# Fitting a helix to a partly polar protein surface

How does a small protein grip a surface where hydrocarbon is interspersed with hydroxyls, amides and charges? Covering hydrocarbon is generally favorable, but a polar group that loses its water needs a new partner. That is the problem posed by our site, on a bacterial C_GCAxxG_C_C family protein.

Here is the target: MNHEEKALTYFSNNFNCAQAVFASFAPDFGIDEELALKLATELGGGARCGQLCGAVSGALMVLGLKYGNSHSGDKEEISKAISVAVEFNKRFCERNNSVVCKELLGYDLSIPEQNKKIREKNLFTSICPKMVEDATEIVEQLLTETDNQ

And here is our starting minibinder, 92 residues long: SYIIRQIYVVIGMYNQRILDIEEAGGGDDAEKEKKKLRKLIKKFEKELEKLPPENQSRRRLRRAKRRVARSALKQYPGGHIADAARELRRAD

Folding the sequences together gives this model.
């Protein structure tokens, strides 16, 4: 299975959008499935507060595994990591008009009455799979493009 | 592709329905529905397996789309699952 199929499989099996995106790539970096699912658990639901989309959070974690800064004061690592994250966010927004969970759903899931509206309208199932797919595709693109440079 | 993503949406709704049934508990009707849902999930997963990632044949996508949508509408003619199945059926 490619990463998109893996991510949609995770998401269709009751994992959240952050888990779906991150766990699909994590084994490529030597991170086992159980650890990847645990690490991403709390980033679902826009970090449980309707903020940054969980699929975006998961994607940024993948990009961090590849391009992340791990040396104090390394301006080249920091600059590269930031530029990749900025480009991801730009492409995601071009497709979806926002990176913010409550803006993508039209409701704030952290407010009980609004969460009820999300569920009544089935927005977690009708909107979030596209977010997972788009985030996964953009990560694939960036990994390919950046490696060729 | 949009069609492949919408098949995963239907599978996800079936998996969520199984969890909802388990939470509510139930008798023979609930167990019968869960068994049918699991069987159809496997059928839909097999449809996805027949669609290799690099193969963009519109005929194969249309066939898979029709099979999944027809099965879902037969089982759930109304509600959110039916809406998702109709959306899948309309996909190009």
């Amino acid at each position: 299975m490619n990463h998109e199929e893996k991510a949609l499989t995770y998401f269709s099996n009751n994992f959240n959008c952050a888990q779906a995106v991150f766990a699909s790539f994590a084994p490529d970096f030597g991170i086992d499935e159980e650890l990847a699912l645990k690490l991403a658990t709390e980033l679902g639901g826009g970090a449980r507060c309707g903020q940054l989309c969980g699929a975006v959070s998961g994607a940024l974690m993948v990009l961090g595994l590849k391009y992340g800064n791990s040396h104090s004061g390394d301006k080249e690592e920091i600059s590269k990591a930031i530029s990749v994250a900025v480009e991801f966010n730009k492409r995601f927004c071009e497709r979806n008009n926002s990176v913010v969970c409550k803006e993508l759903l039209g409701y704030d899931l952290s407010i009980p009455e609004q969460n009820k509206k999300i569920r009544e309208k089935n927005l977690f199932t009708s909107i979030c799979p596209k977010m997972v797919e788009d985030a996964t595709e953009i990560v694939e693109q960036l990994l390919t493009e950046t490696d060729n440079q | 592709s949009y069609i492949i993503r919408q098949i995963y949406v239907v599978i996800g709704m079936y998996n969520q329905r199984i969890l909802d049934i388990e939470e509510a508990g139930g008798g023979d009707d609930a167990e019968k529905e869960k068994k049918k849902l699991r069987k159809l999930i496997k059928k839909f997963e097999k449809e996805l397996e027949k669609l290799p990632p690099e193969n963009q044949s519109r005929r194969r996508l249309r066939r898979a789309k029709r099979r999944v949508a027809r099965s879902a509408l037969k089982q759930y003619p109304g509600g959110h699952i039916a809406d998702a199945a109709r959306e899948l059926r309309r996909a190009d």

The structures and binding effects, however plausible, are computed rather than measured.

The binder's first helix supplies most of the starting contacts, with His80 reaching in from the fourth. Every replacement is made in the binder, on the best design so far, which I call the incumbent.

## Variant 1

We begin with tryptophan in place of Arg5: predicted binding goes down sharply. In the first helix, the arginine lies against target Leu8, Pro129, Lys130 and Glu133, forming a salt bridge with that glutamate. Tryptophan leaves the binder without a reliable placement, perhaps because a neutral ring cannot supply the charge pairing.

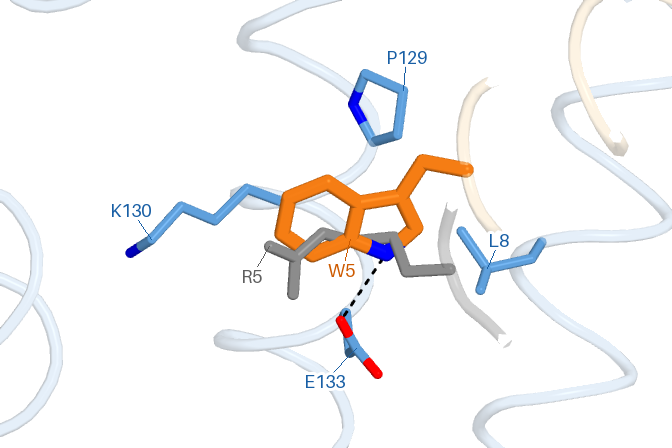
Tryptophan in place of Arg5 near target Leu8, Pro129, Lys130 and Glu133, with the old side chain gray, the new orange and target residues blue. Only one of the repeated predictions is pictured each time, with dashes for its possible hydrogen bonds; the text counts only contacts that most of the models share.

## Variant 2

What valine in place of Asn15 does to predicted binding is essentially nothing. This first-helix position trades a hydrogen bond to the backbone of target Ser12 for packing against target Asn13. The two may roughly balance, and the incumbent stays.

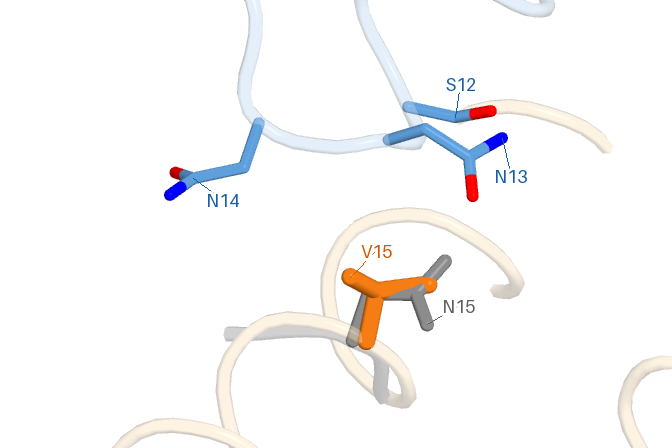
Valine in place of Asn15, with target Ser12, Asn13 and Asn14.

## Variant 3

Now aspartate in place of Leu19: it weakens predicted affinity. The leucine, farther along the first helix, rests against target Asn14, while aspartate hydrogen-bonds to it. That bond may not repay the lost packing and the cost of drawing a carboxylate out of water.

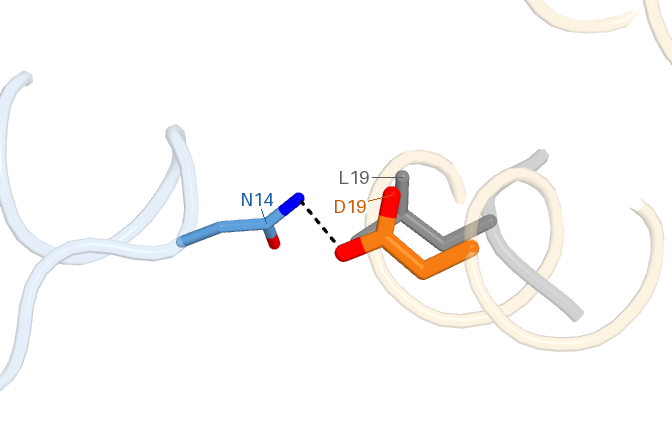
Aspartate in place of Leu19, beside target Asn14.

## Variant 4

Versus the incumbent, the variant with alanine in place of Arg5 is predicted to be much the weaker binder. No dependable complex emerges. A methyl group offers neither arginine's long packing surface nor its charge for target Glu133, so excess bulk cannot be the only difficulty at this position.

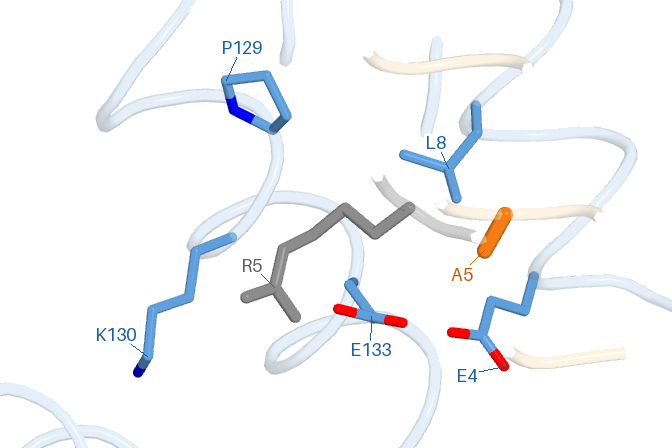
Alanine in place of Arg5, with target Leu8, Pro129, Lys130 and Glu133.

## Variant 5

With alanine in place of Val9, modelled binding goes down. Valine reaches from the first helix to target Thr125 and Pro129, which alanine only grazes here. Binder His80 also loses its hydrogen bond to the backbone of target Glu120 and its packing against target Asn122, so the cost may extend beyond the shortened side chain.

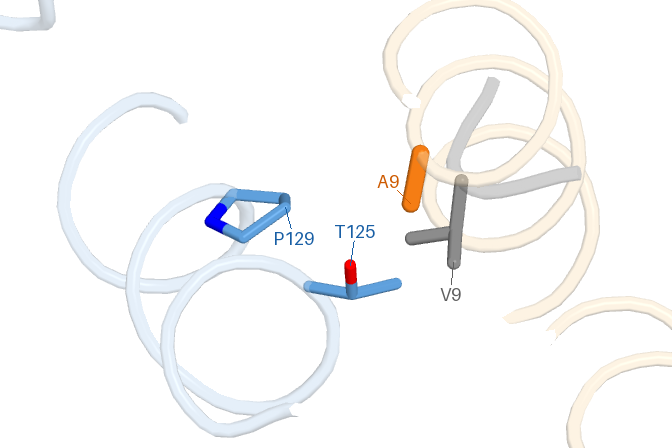
Alanine in place of Val9, with target Thr125 and Pro129.

## Variant 6

What do leucine in place of Asn15, lysine in place of Gln16 and phenylalanine in place of His80 do together? They greatly reduce predicted binding, and the binder's position becomes uncertain. Gln16 only skims target Asn14, but Asn15 and His80 hydrogen-bond to the target backbone, which their nonpolar substitutes cannot do. That may matter, though we cannot apportion the blame.

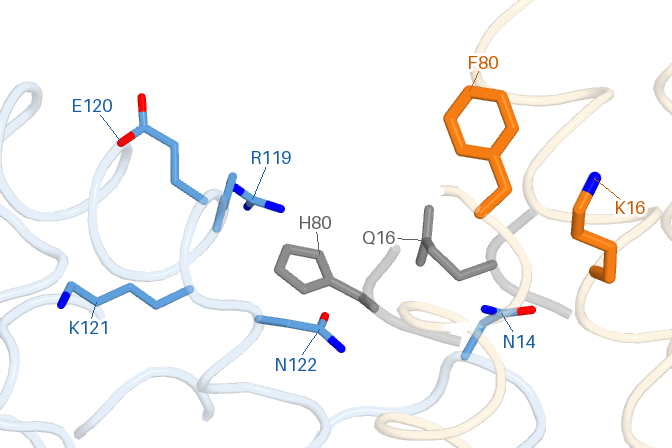
Phenylalanine in place of His80 and lysine in place of Gln16, laid onto the earlier pose near target Asn14, Glu120 and Asn122.

## Variant 7

Take alanine in place of Val9, asparagine in place of Gln16 and glutamine in place of His80: predicted affinity stays about where it is. This time alanine does pack against target Thr125 and Pro129. Binder Asn16 and the backbone of binder Asn15 gain hydrogen bonds to target Asn14.

Meanwhile, binder Gln80 gives up histidine's contacts and merely brushes target Arg119, and binder Met13 leaves target Thr125. Gains and losses seem to cancel, and we keep the incumbent.

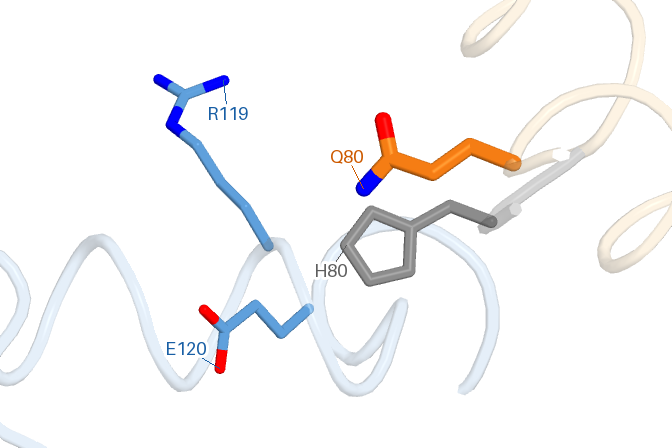
Glutamine in place of His80 near target Arg119 and Glu120, with the old binder laid onto the new pose.

## Variant 8

Against the incumbent, a variant with glutamine in place of Ser1, asparagine in place of Arg5 and leucine in place of Pro53 is expected to bind far more weakly. It has no convincing bound arrangement. The original loop residues make only glancing contact, Ser1 with target Glu133 and Pro53 with target Asn2 and Glu5. Losing arginine is therefore the likeliest cause, though it is not isolated here.

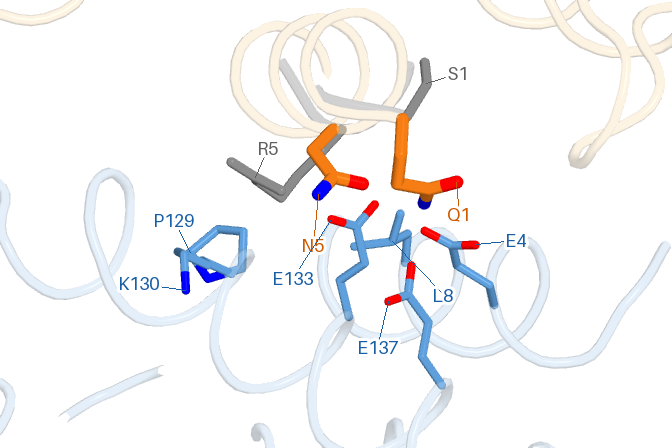
Asparagine in place of Arg5 and glutamine in place of Ser1, laid onto the earlier pose near target Leu8, Pro129 and Glu133.

## Variant 9

For histidine in place of Leu19, computed binding goes down. The ring scarcely meets target Asn14, where leucine makes a packing contact. Taken with the aspartate result, this suggests that a nonpolar side chain suits the position despite its polar neighbor.

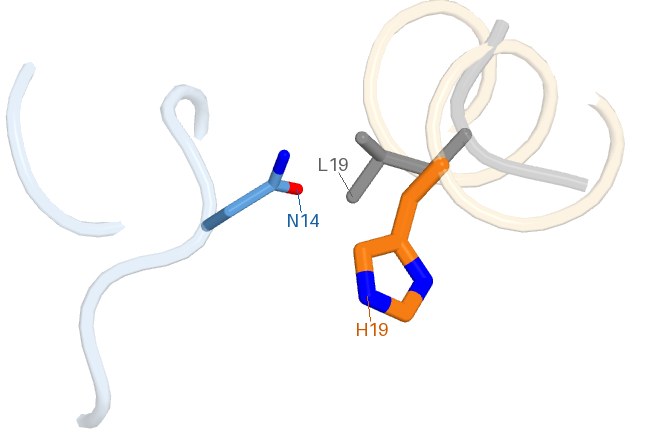
Histidine in place of Leu19, beside target Asn14.

## Variant 10

What alanine in place of Gly12, tyrosine in place of Met13 and aspartate in place of Gln16 do to predicted binding is reduce it. All sit in the first helix. Alanine settles against target Ser12, which glycine hardly reaches. Tyrosine exchanges methionine's contact with target Thr125 for target Asn122, and aspartate turns a faint contact with target Asn14 into a hydrogen bond. These contacts alone do not explain the decline.

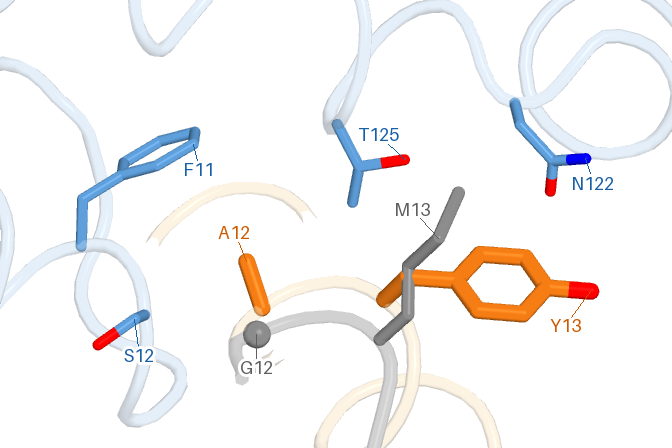
Tyrosine in place of Met13 and alanine in place of Gly12, with target Ser12, Asn122 and Thr125.

## Variant 11

Consider tyrosine in place of Arg5: it severely weakens predicted affinity. The binder finds no trustworthy orientation. Tyrosine offers a packing surface and a hydrogen-bond donor, but these apparently cannot stand in for a flexible chain carrying positive charge to target Glu133.

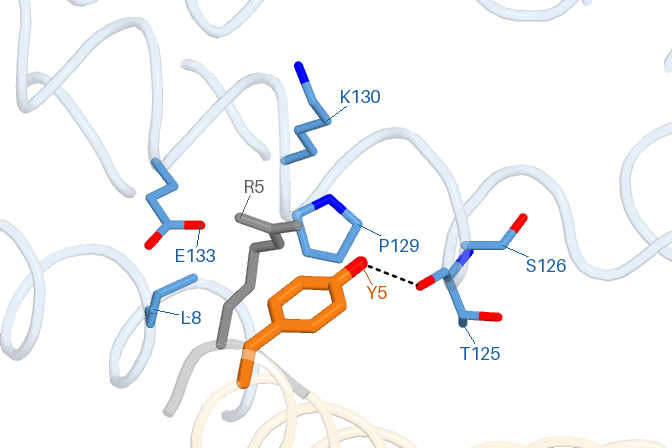
Tyrosine in place of Arg5, with target Leu8, Pro129, Lys130 and Glu133.

## Variant 12

Versus the incumbent, glutamate in place of Asn15 gives a far weaker predicted binder, with no well-defined complex. Asparagine can donate a hydrogen bond to the backbone of target Ser12, and charged glutamate cannot. But neither can valine, which is tolerated, so the added charge or length is the more plausible trouble.

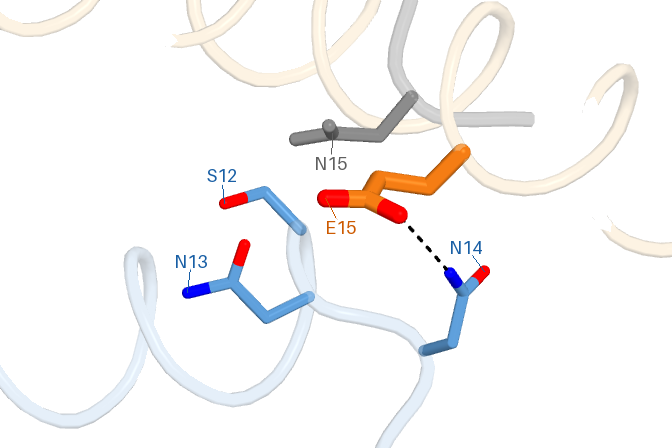
Glutamate in place of Asn15, with target Ser12, Asn13 and Asn14.

## Variant 13

With leucine in place of Ile11, predicted binding goes up. Curiously, this first-helix position goes from packing against target Ser12 to hardly meeting it. The gains appear in the binder's second helix, where Glu45 hydrogen-bonds to target Asn13 and Glu49 rests against target Met1. The different branching may let the binder settle differently. This becomes the incumbent.

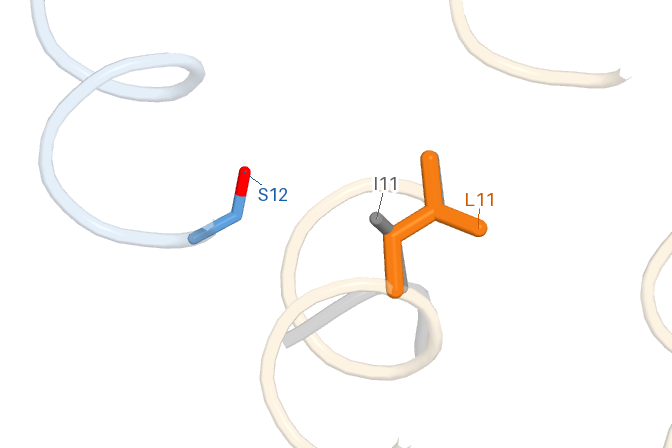
Leucine in place of Ile11, beside target Ser12.

## Variant 14

What do leucine in place of Arg5, valine in place of Gln16 and valine in place of Glu49 do? They cut modelled binding steeply, leaving no credible placement. Leucine cannot form the salt bridge to target Glu133, which again looks important. Changing the residues that graze target Asn14 and cover target Met1 could also contribute.

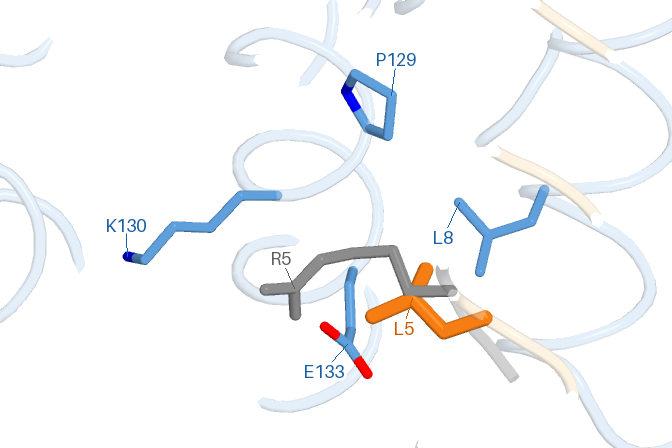
Leucine in place of Arg5, with target Leu8, Pro129, Lys130 and Glu133.

## Variant 15

Now isoleucine in place of Val10: it improves predicted affinity. Neither side chain keeps a consistent contact with the target, so the interface offers no direct explanation. The extra carbon might help seat the first helix within the binder. We carry Ile10 forward alongside Leu11.

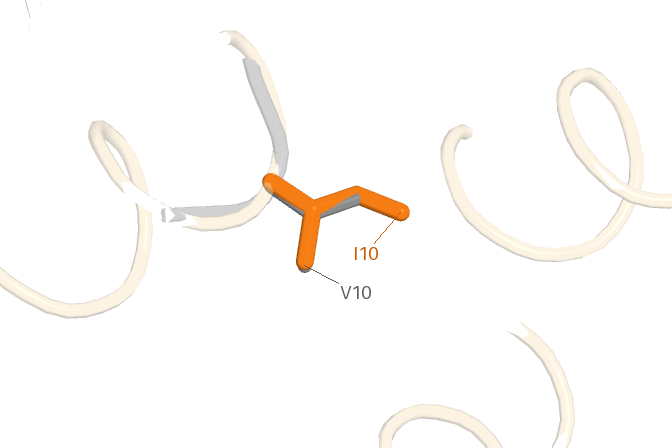
Isoleucine in place of Val10, with no target residue close enough to draw.

## Variant 16

Compared with the incumbent, the variant with histidine in place of Glu45 is expected to be the weaker binder. This second-helix position gives up its hydrogen bond to target Asn13 and leans on target Thr9 instead. In this setting that seems a poor trade, and the incumbent stands.

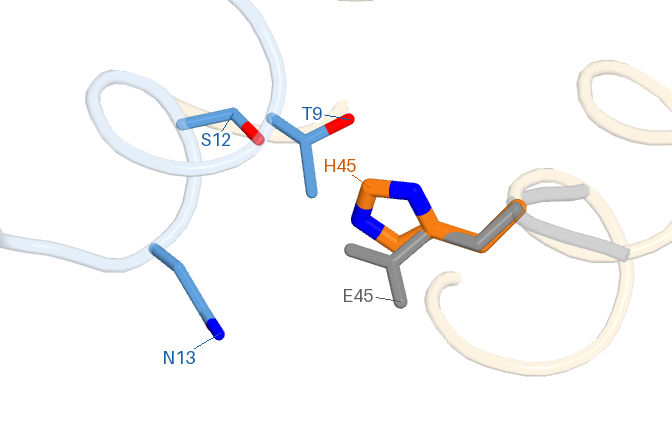
Histidine in place of Glu45, with target Thr9, Ser12 and Asn13.

## Variant 17

Take glutamine in place of Gly12, threonine in place of Met13 and threonine in place of Asn15: computed binding goes far down, and the bound geometry is unresolved. Glutamine might crowd target Ser12, while the threonines might forfeit the packing against target Thr125 and the hydrogen bond to the target backbone. We cannot separate these possibilities.

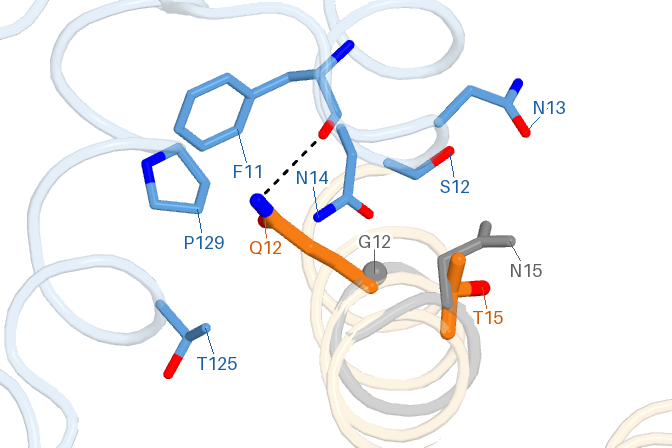
Glutamine in place of Gly12 and threonine in place of Asn15, with target Ser12, Asn13, Asn14 and Thr125.

## Variant 18

What isoleucine in place of Leu11, lysine in place of Arg17 and histidine in place of Glu45 do to predicted binding is improve it. The restored isoleucine packs against target Ser12 again, while position 17, in the first helix, has no persistent target contact before or after. Position 45 loses its bond to target Asn13 and finds no steady partner, and binder Tyr8 loses a hydrogen bond to target Thr9.

The contacts do not account for the gain. Earlier comparisons favor Leu11 and Glu45, so a replacement's effect appears to depend on its company. All three are carried forward.

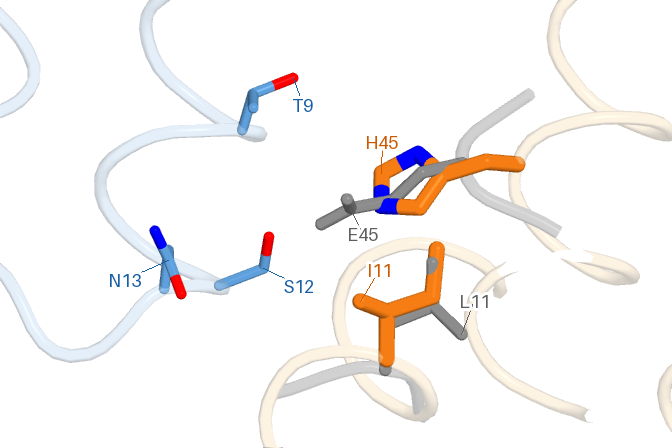
Histidine in place of Glu45 and isoleucine in place of Leu11, with target Thr9, Ser12 and Asn13.

## What this target asks of a binder

That variant is our best design overall: SYIIRQIYVIIGMYNQKILDIEEAGGGDDAEKEKKKLRKLIKKFHKELEKLPPENQSRRRLRRAKRRVARSALKQYPGGHIADAARELRRAD

It is predicted to bind far better than the start, with a confidently modelled interface. Yet its only differences are Ile10, Lys17 and His45, none of which steadily touches the target.

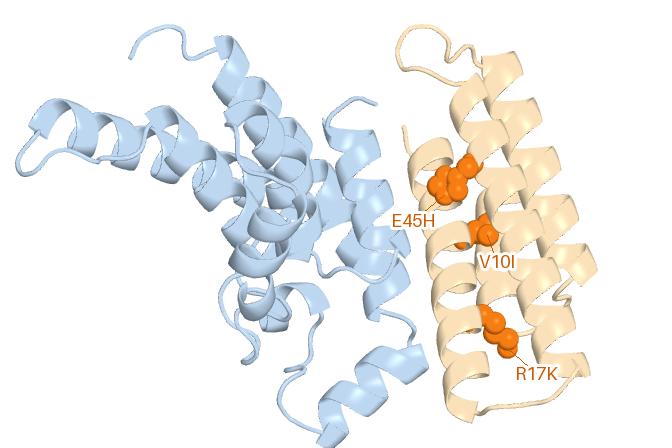
The whole final complex, with the target pale blue, the binder pale orange and side chains that differ from the start as orange spheres.

Above all, the predictions favor arginine at binder position 5, lying across target Leu8, Pro129 and Lys130 and pairing with Glu133. They also favor nonpolar packing along that helix: binder Val9 against target Thr125 and Pro129, and binder Leu19 against target Asn14. Position 11 accommodates isoleucine or leucine, depending on context. Position 15 suits a compact, neutral residue, either asparagine bonding to the backbone of target Ser12 or valine against target Asn13.

Binder Tyr8 covers target Leu8 and Thr9, while binder Met13, Pro53 and His80 meet target Thr125, Glu5 and Asn122, respectively, though none of these four is tested alone.

The predictions argue against neutral substitutes for Arg5, shrinking Val9 by itself, glutamate at position 15, and aspartate or histidine at position 19. A new hydrogen bond is no guarantee of progress. What they favor is keeping the salt bridge and its neighboring packing intact while varying the residues around them.